# Mutating a minibinder against a bacterial four helix bundle protein

Our target is a bacterial four helix bundle protein: MITENNSIIYKKCFKFSLEIIDIYRILVYQKKEFIMSKQLLRSGTSIGANLSESFNAQSNKDYVSKLYISLKEASEAHYWLKLLIYSNYIEQEVGNSLIKDISEIIRILSTIIKNNKRNHQ

Our starting minibinder: SAGYLRSLIQILRTLLVAQADAPTIEAVVDLVEDALEEAQRSGEASPELAEAARQVIREGKEAVRRLRQ

The predicted pose of the binder on its target:
Amino acid sequence: MITENNSIIYKKCFKFSLEIIDIYRILVYQKKEFIMSKQLLRSGTSIGANLSESFNAQSNKDYVSKLYISLKEASEAHYWLKLLIYSNYIEQEVGNSLIKDISEIIRILSTIIKNNKRNHQ
Amino acid sequence: SAGYLRSLIQILRTLLVAQADAPTIEAVVDLVEDALEEAQRSGEASPELAEAARQVIREGKEAVRRLRQ
Repeated sequence: MITENNSIIYKKCFKFSLEIIDIYRILVYQKKEFIMSKQLLRSGTSIGANLSESFNAQSNKDYVSKLYISLKEASEAHYWLKLLIYSNYIEQEVGNSLIKDISEIIRILSTIIKNNKRNHQ
Repeated sequence: SAGYLRSLIQILRTLLVAQADAPTIEAVVDLVEDALEEAQRSGEASPELAEAARQVIREGKEAVRRLRQ
């Protein structure tokens, strides 16, 4: 059920979650930003969580449904990151690195969904 | 299937508003196109939903074209 591509993307999502937790602590304890940071934490850590649930899917439809949820959470995390960077709550160099990581995750998830649809027609 | 199409439209709009890079926008445009085609084939795309999908696809392709100039 789990493929090499799914395993690789899960490792990227988990690493991203750890990075988001680190930036969340900075935003809360150093920058005193409590609203956007909570949204970023929730969306950013949910990507891997929903992907992990897809490994237990009982059908291809259930599997793809979890991938769509992960993709939605990734696009939300991307949005909150952009806001926090443009509002100067996240330092631009750190922020650009996080944007690069989430953009890659979005592209990989999109490719997995597209390939799954082609293979299960 | 209409539910997935609506979700993908929302995702693409979010990426466009956030000024995502061209490869990221393009990947999601492809998903919206596929989802629209499927929803129309199954009869699950209302005229309003299909138009919303076509509009965001056009906006996405325009954004990709502009970013790659």

Every structure and binding effect here is a computational prediction, not a measurement.

## S7L

We begin in the binder's first helix, where S7 has no known partner because the starting design cannot be placed reliably on the target. The S7L variant is predicted to bind worse. The greasier leucine leaves the placement uncertain, and we keep the start as the parent sequence.

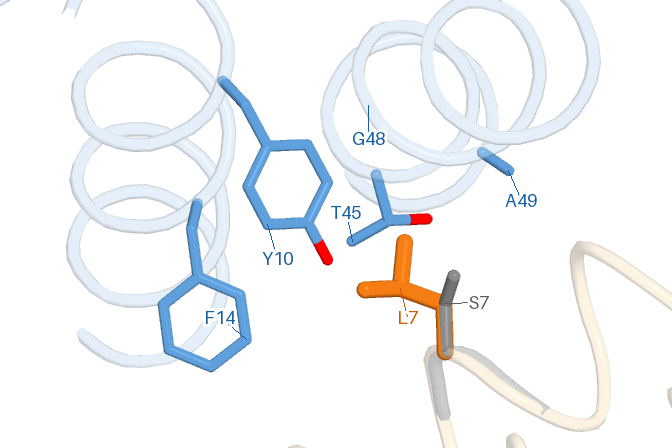
S7L near target Y10, F14 and T45, with the old side chain gray, the new one orange and target residues blue. Dashes in these pictures mark polar contacts in a single prediction; some don't hold up in repeat predictions, and the text doesn't count them.

## Y4Q+S7G+V64I

Next we shrink Y4 and S7 in helix 1 and enlarge V64 in helix 3, none with established contacts. The binder ends up with about the same predicted affinity. Q4 grazes target R42 and S46, G7 grazes A49, and I64 finds no lasting partner. Such glancing contacts probably add little, and the parent stays.

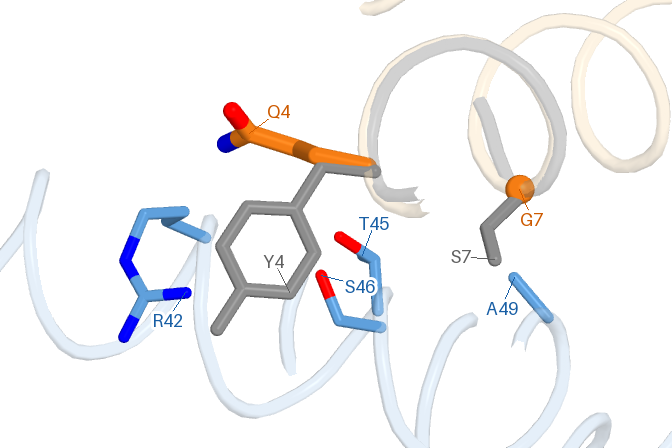
Y4Q and S7G near target R42, S46 and A49.

## I11F+A18L+E38D

Here we add bulk at I11 and A18 in helix 1 and shorten E38 in helix 2, all without known partners. In sum, we get a predicted setback. No dependable binding mode emerges to explain it.

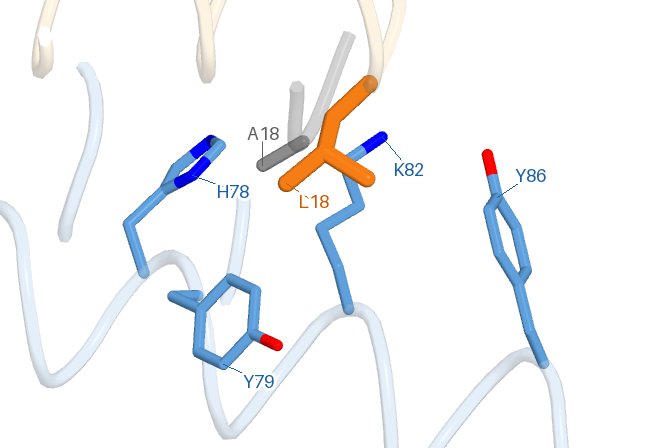
A18L near target H78, Y79, K82 and Y86.

## T24D

Now T24, in helix 2 and without a defined contact, takes a negative charge. Incorporating T24D is expected to reduce affinity. Aspartate tends to weaken helices, but with the docking unresolved, that explanation is a guess.

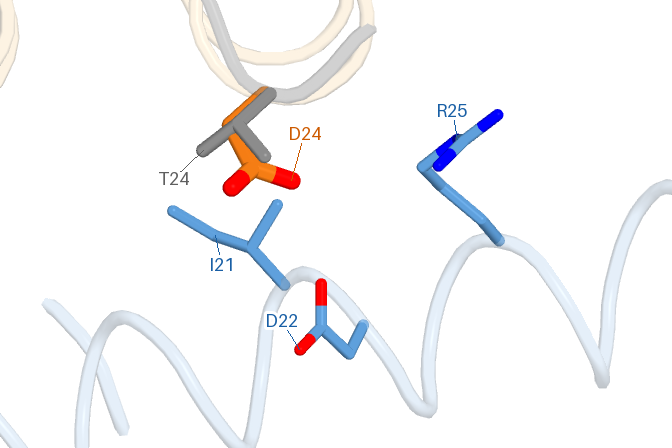
T24D near target I21, D22 and R25.

## S7L+T14R

We pair leucine at 7 with a long, positive arginine at 14, two helix 1 sites with no assigned partners. This variant binds worse in the prediction. Like S7L alone, it never settles on the target.

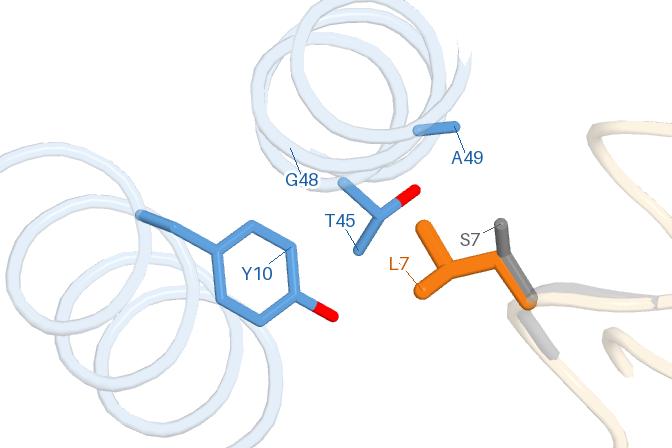
S7L near target Y10, T45 and A49.

## I11V+Q19K+V28I

We trim I11 in helix 1, make loop residue Q19 positive and enlarge V28 in helix 2, none with known contacts. The binder ends up with weaker predicted binding. Its position stays unclear, so we cannot single out a cause.

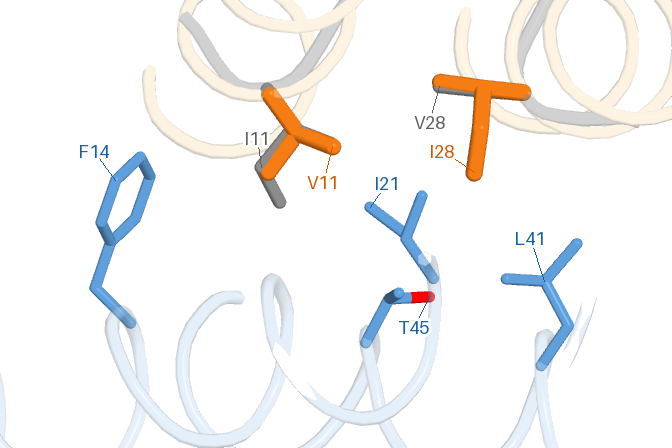
I11V and V28I near target F14, I21 and L41.

## L31Q

What about a polar glutamine for L31, a helix 2 residue with no defined partner? The computed verdict is a setback. Losing hydrophobic surface may matter, though we have no trustworthy contacts to check.

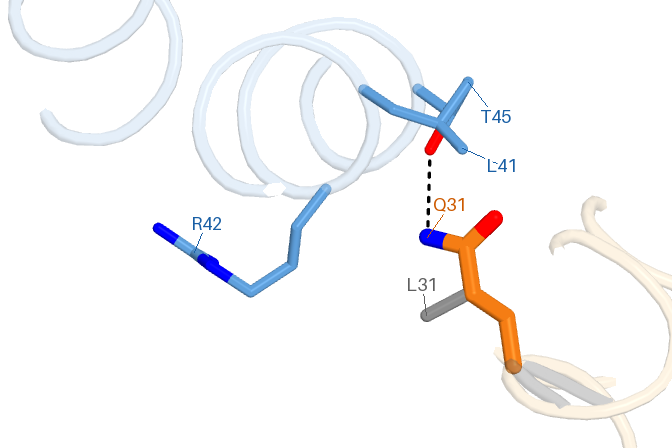
L31Q near target L41, R42 and T45.

## D21G+L31S+A35R

This design removes the loop charge at D21 and puts serine and arginine into helix 2, at sites without established contacts. Incorporating the three is predicted to lower affinity. The complex remains uncertain, although both polar replacements for L31 have now accompanied a loss.

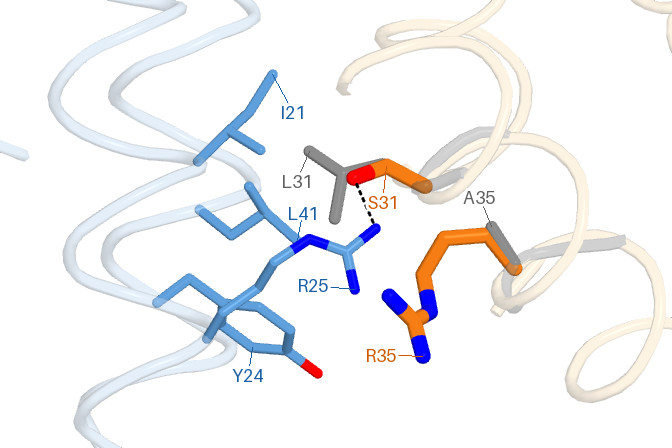
L31S and A35R near target I21, Y24, R25 and L41.

## V17W+Q19L

We put large hydrophobic groups at V17 in helix 1 and Q19 in the loop, whose partners are unknown. The variant is modelled as a weaker binder. The added surface yields no definite interface.

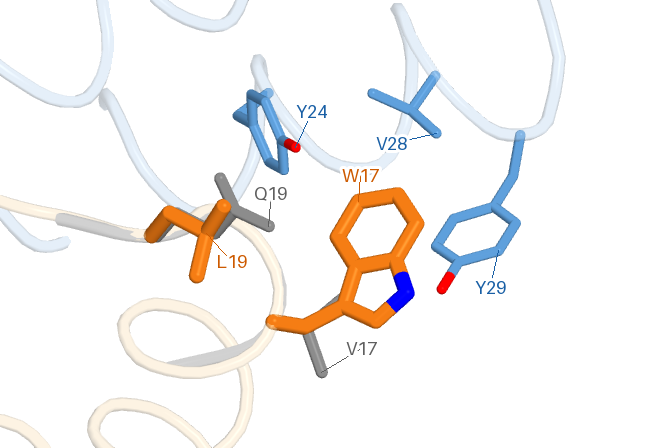
V17W and Q19L near target Y24, V28 and Y29.

## T14A

Now T14, with no assigned contact in helix 1, loses its hydroxyl and methyl groups. As for T14A, predicted binding ends up about where it was. Neither version docks convincingly, so we learn little and keep the parent.

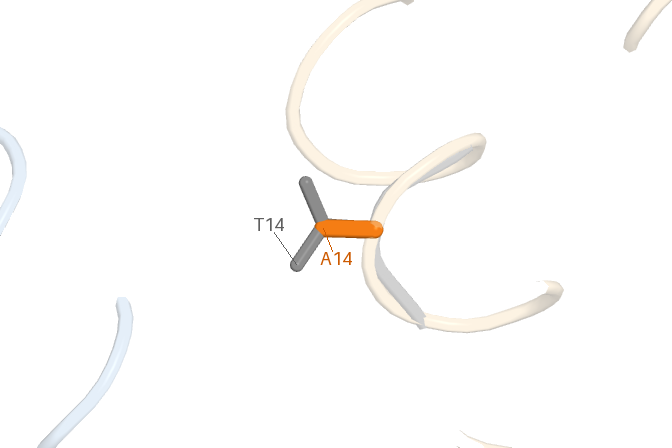
T14A, with no target residue close enough to draw.

## T24S+A27D+V28I

In helix 2 we trim T24, charge A27 and enlarge V28, all without known partners. The summary here is a predicted setback. Again, no reliable contacts tell us why.

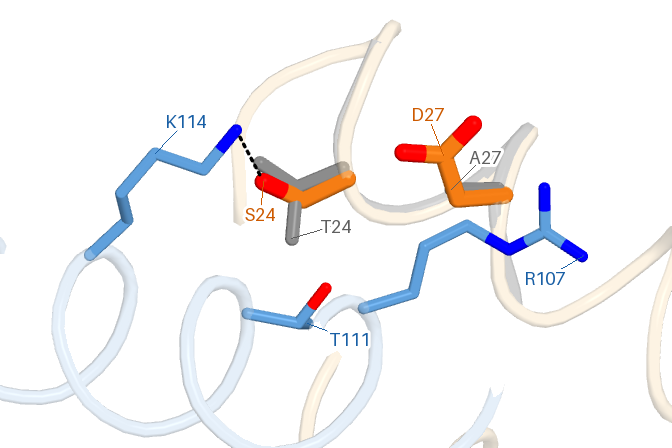
T24S and A27D near target R107, T111 and K114.

## Q19E+A35L

We make loop residue Q19 acidic and put leucine at A35 in helix 2; neither has a defined partner. Incorporating this pair is predicted to boost affinity greatly, and it becomes our parent sequence.

Now we can read an interface. E19 hydrogen bonds to target Y86 and, through a backbone contact, to K82, while L35 only brushes Y68 and K117. Glutamate is a good hydrogen bond acceptor and suits a nearby lysine, so it plausibly anchors the loop. Still, the two mutations arrive together and share the credit.

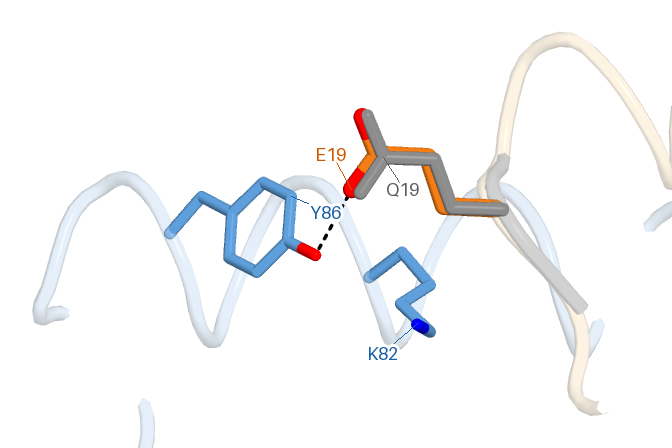
Q19E with target K82 and Y86.

## L8W+A18W+R41Y

Next come three aromatic rings. In helix 1, L8 rests on target Y68, and A18 nestles against Y79 and K82, with a backbone hydrogen bond to K82. R41, in helix 2, just reaches Q121.

This variant is predicted to bind far worse, and the defined binding mode is lost. Tryptophan may be too big where alanine fits closely, though any of the three could be responsible.

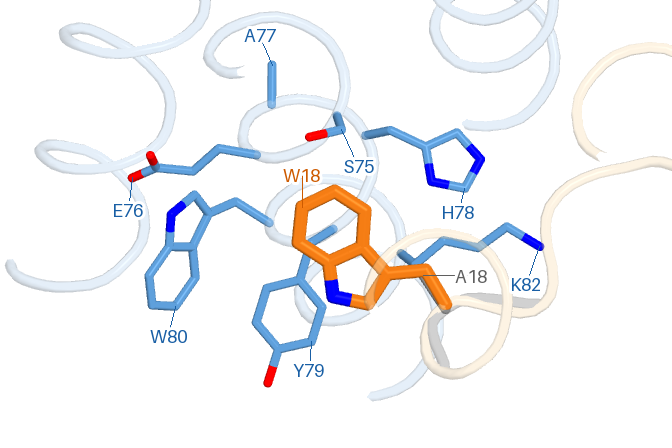
A18W, overlaid on the earlier pose, with target H78, Y79 and K82.

## Y4E

In helix 1, Y4 lies against target S65 and Y68, and we swap its ring for an acid. As for Y4E, the binder ends up with much stronger predicted binding, so we carry it forward.

E4 keeps the Y68 contact and gives up S65, which hardly explains such a gain. Perhaps the negative charge suits this lysine-rich face, or stabilizes the beginning of the helix.

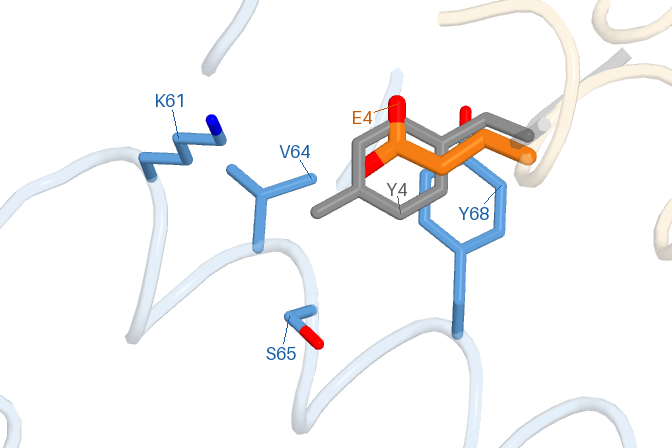
Y4E with target K61, V64, S65 and Y68.

## T14R

We return to T14 in helix 1, which now sits against target Y79, and try arginine alone. The result is a large predicted setback, and the binder no longer docks reliably. A long, positive side chain probably fits poorly here, consistent with the earlier loss for S7L+T14R and the neutral result for little alanine.

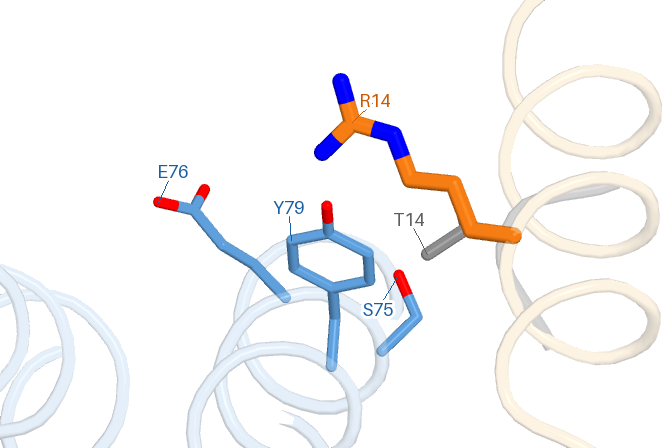
T14R, overlaid on the earlier pose, with target S75, E76 and Y79.

## E19K+E38Q

Here we replace two acids. Loop residue E19 hydrogen bonds to target K82 and Y86, and E38 in helix 2 forms a salt bridge with K117. Incorporating the pair is expected to reduce affinity.

K19 keeps the backbone bond to K82 but loses Y86, and Q38 merely skims K117 and Q121. Binder E4 picks up a salt bridge to K117, apparently without making up the difference. Either lost acid could account for the drop, so the parent stands.

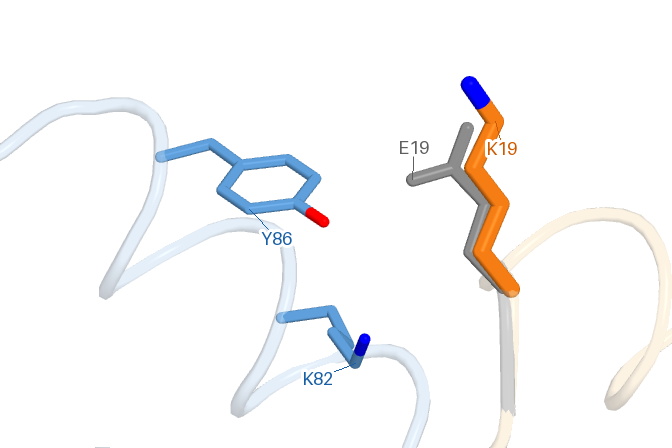
E19K with target K82 and Y86.

## G3E+S7L+L35G

In helix 1, G3 and S7 make no persistent contact, while L35 in helix 2 lightly touches target Y68 and K117. We give them glutamate, leucine and glycine. The variant is predicted to bind better and becomes the parent sequence.

L7 now packs against Y68 and K72, and binder T14 gains contact with S75. E3 has no steady partner, and G35 only grazes K117. Leucine against a ring and a lysine's carbon chain is a plausible contributor. Recall that S7L alone lowered predicted binding at the start, so any benefit seems to depend on the surrounding mutations.

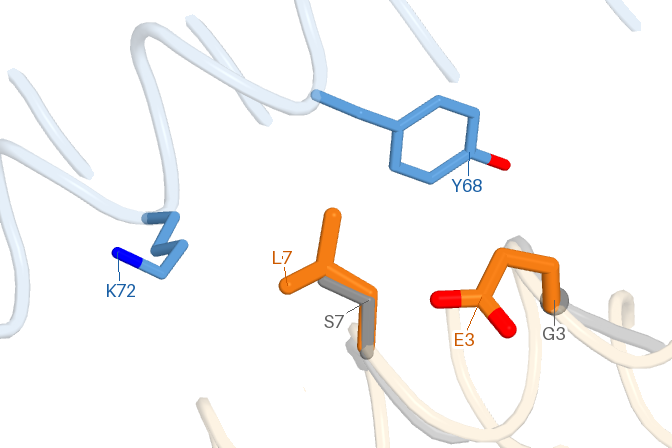
S7L and G3E with target Y68 and K72.

## E4D+L15E+E19N

We shorten E4, which rests on target Y68, and charge L15, the helix 1 residue lying against S75, H78 and I106. We also neutralize E19, the loop's link to K82 and Y86. The binder ends up with far weaker predicted binding, and we keep the parent.

D4 still touches Y68. E15 hydrogen bonds to S75 and H78 but loses I106, and N19 keeps only the K82 backbone bond. Binder T14 and A18 lose their packing on Y79, and A18 also on K82, while V17 meets Y79 and A18 meets H78. Burying a charge at 15 may displace the helix, though we cannot separate the three effects.

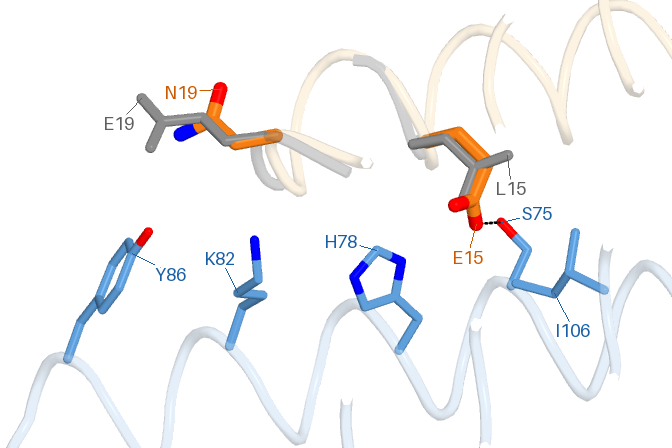
L15E and E19N with target S75, H78, K82, Y86 and I106.

## What this target wants

Our best design carries G3E+Y4E+S7L+Q19E+A35G, with a confidently modelled interface and far better predicted binding than the start.

Its sequence: SAEELRLLIQILRTLLVAEADAPTIEAVVDLVEDGLEEAQRSGEASPELAEAARQVIREGKEAVRRLRQ

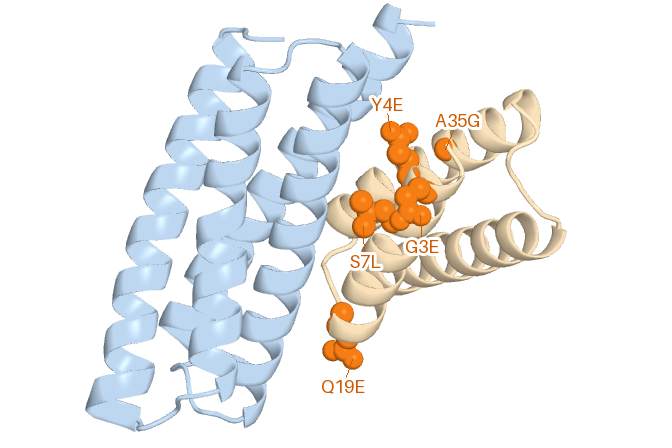
The whole complex, with the target pale blue, the binder pale orange and side chains that differ from the start as orange spheres.

The predictions favor a hydrophobic stripe along binder helix 1: L7, L8 and I11 over target Y68, L71 and K72, and L15 against S75, H78 and I106. Compact T14 and A18 fit beside Y79. In helix 2, T24 and A27 meet I106 and R107, and L31 covers S110, I113 and K114.

Around that stripe, they favor acids: E4 beside target Y68, E19 at K82 and Y86, and D21, D34 and E38 paired with R107, K114 and K117. Position 35 needs no large side chain.

They disfavor arginine at 14 and, on evidence from combined mutations, bulk at 8 or 18, charge at 15, and losing glutamate at 19 or 38. From the uncertain early designs comes a more tentative caution against aspartate at 24 and polar residues at 31.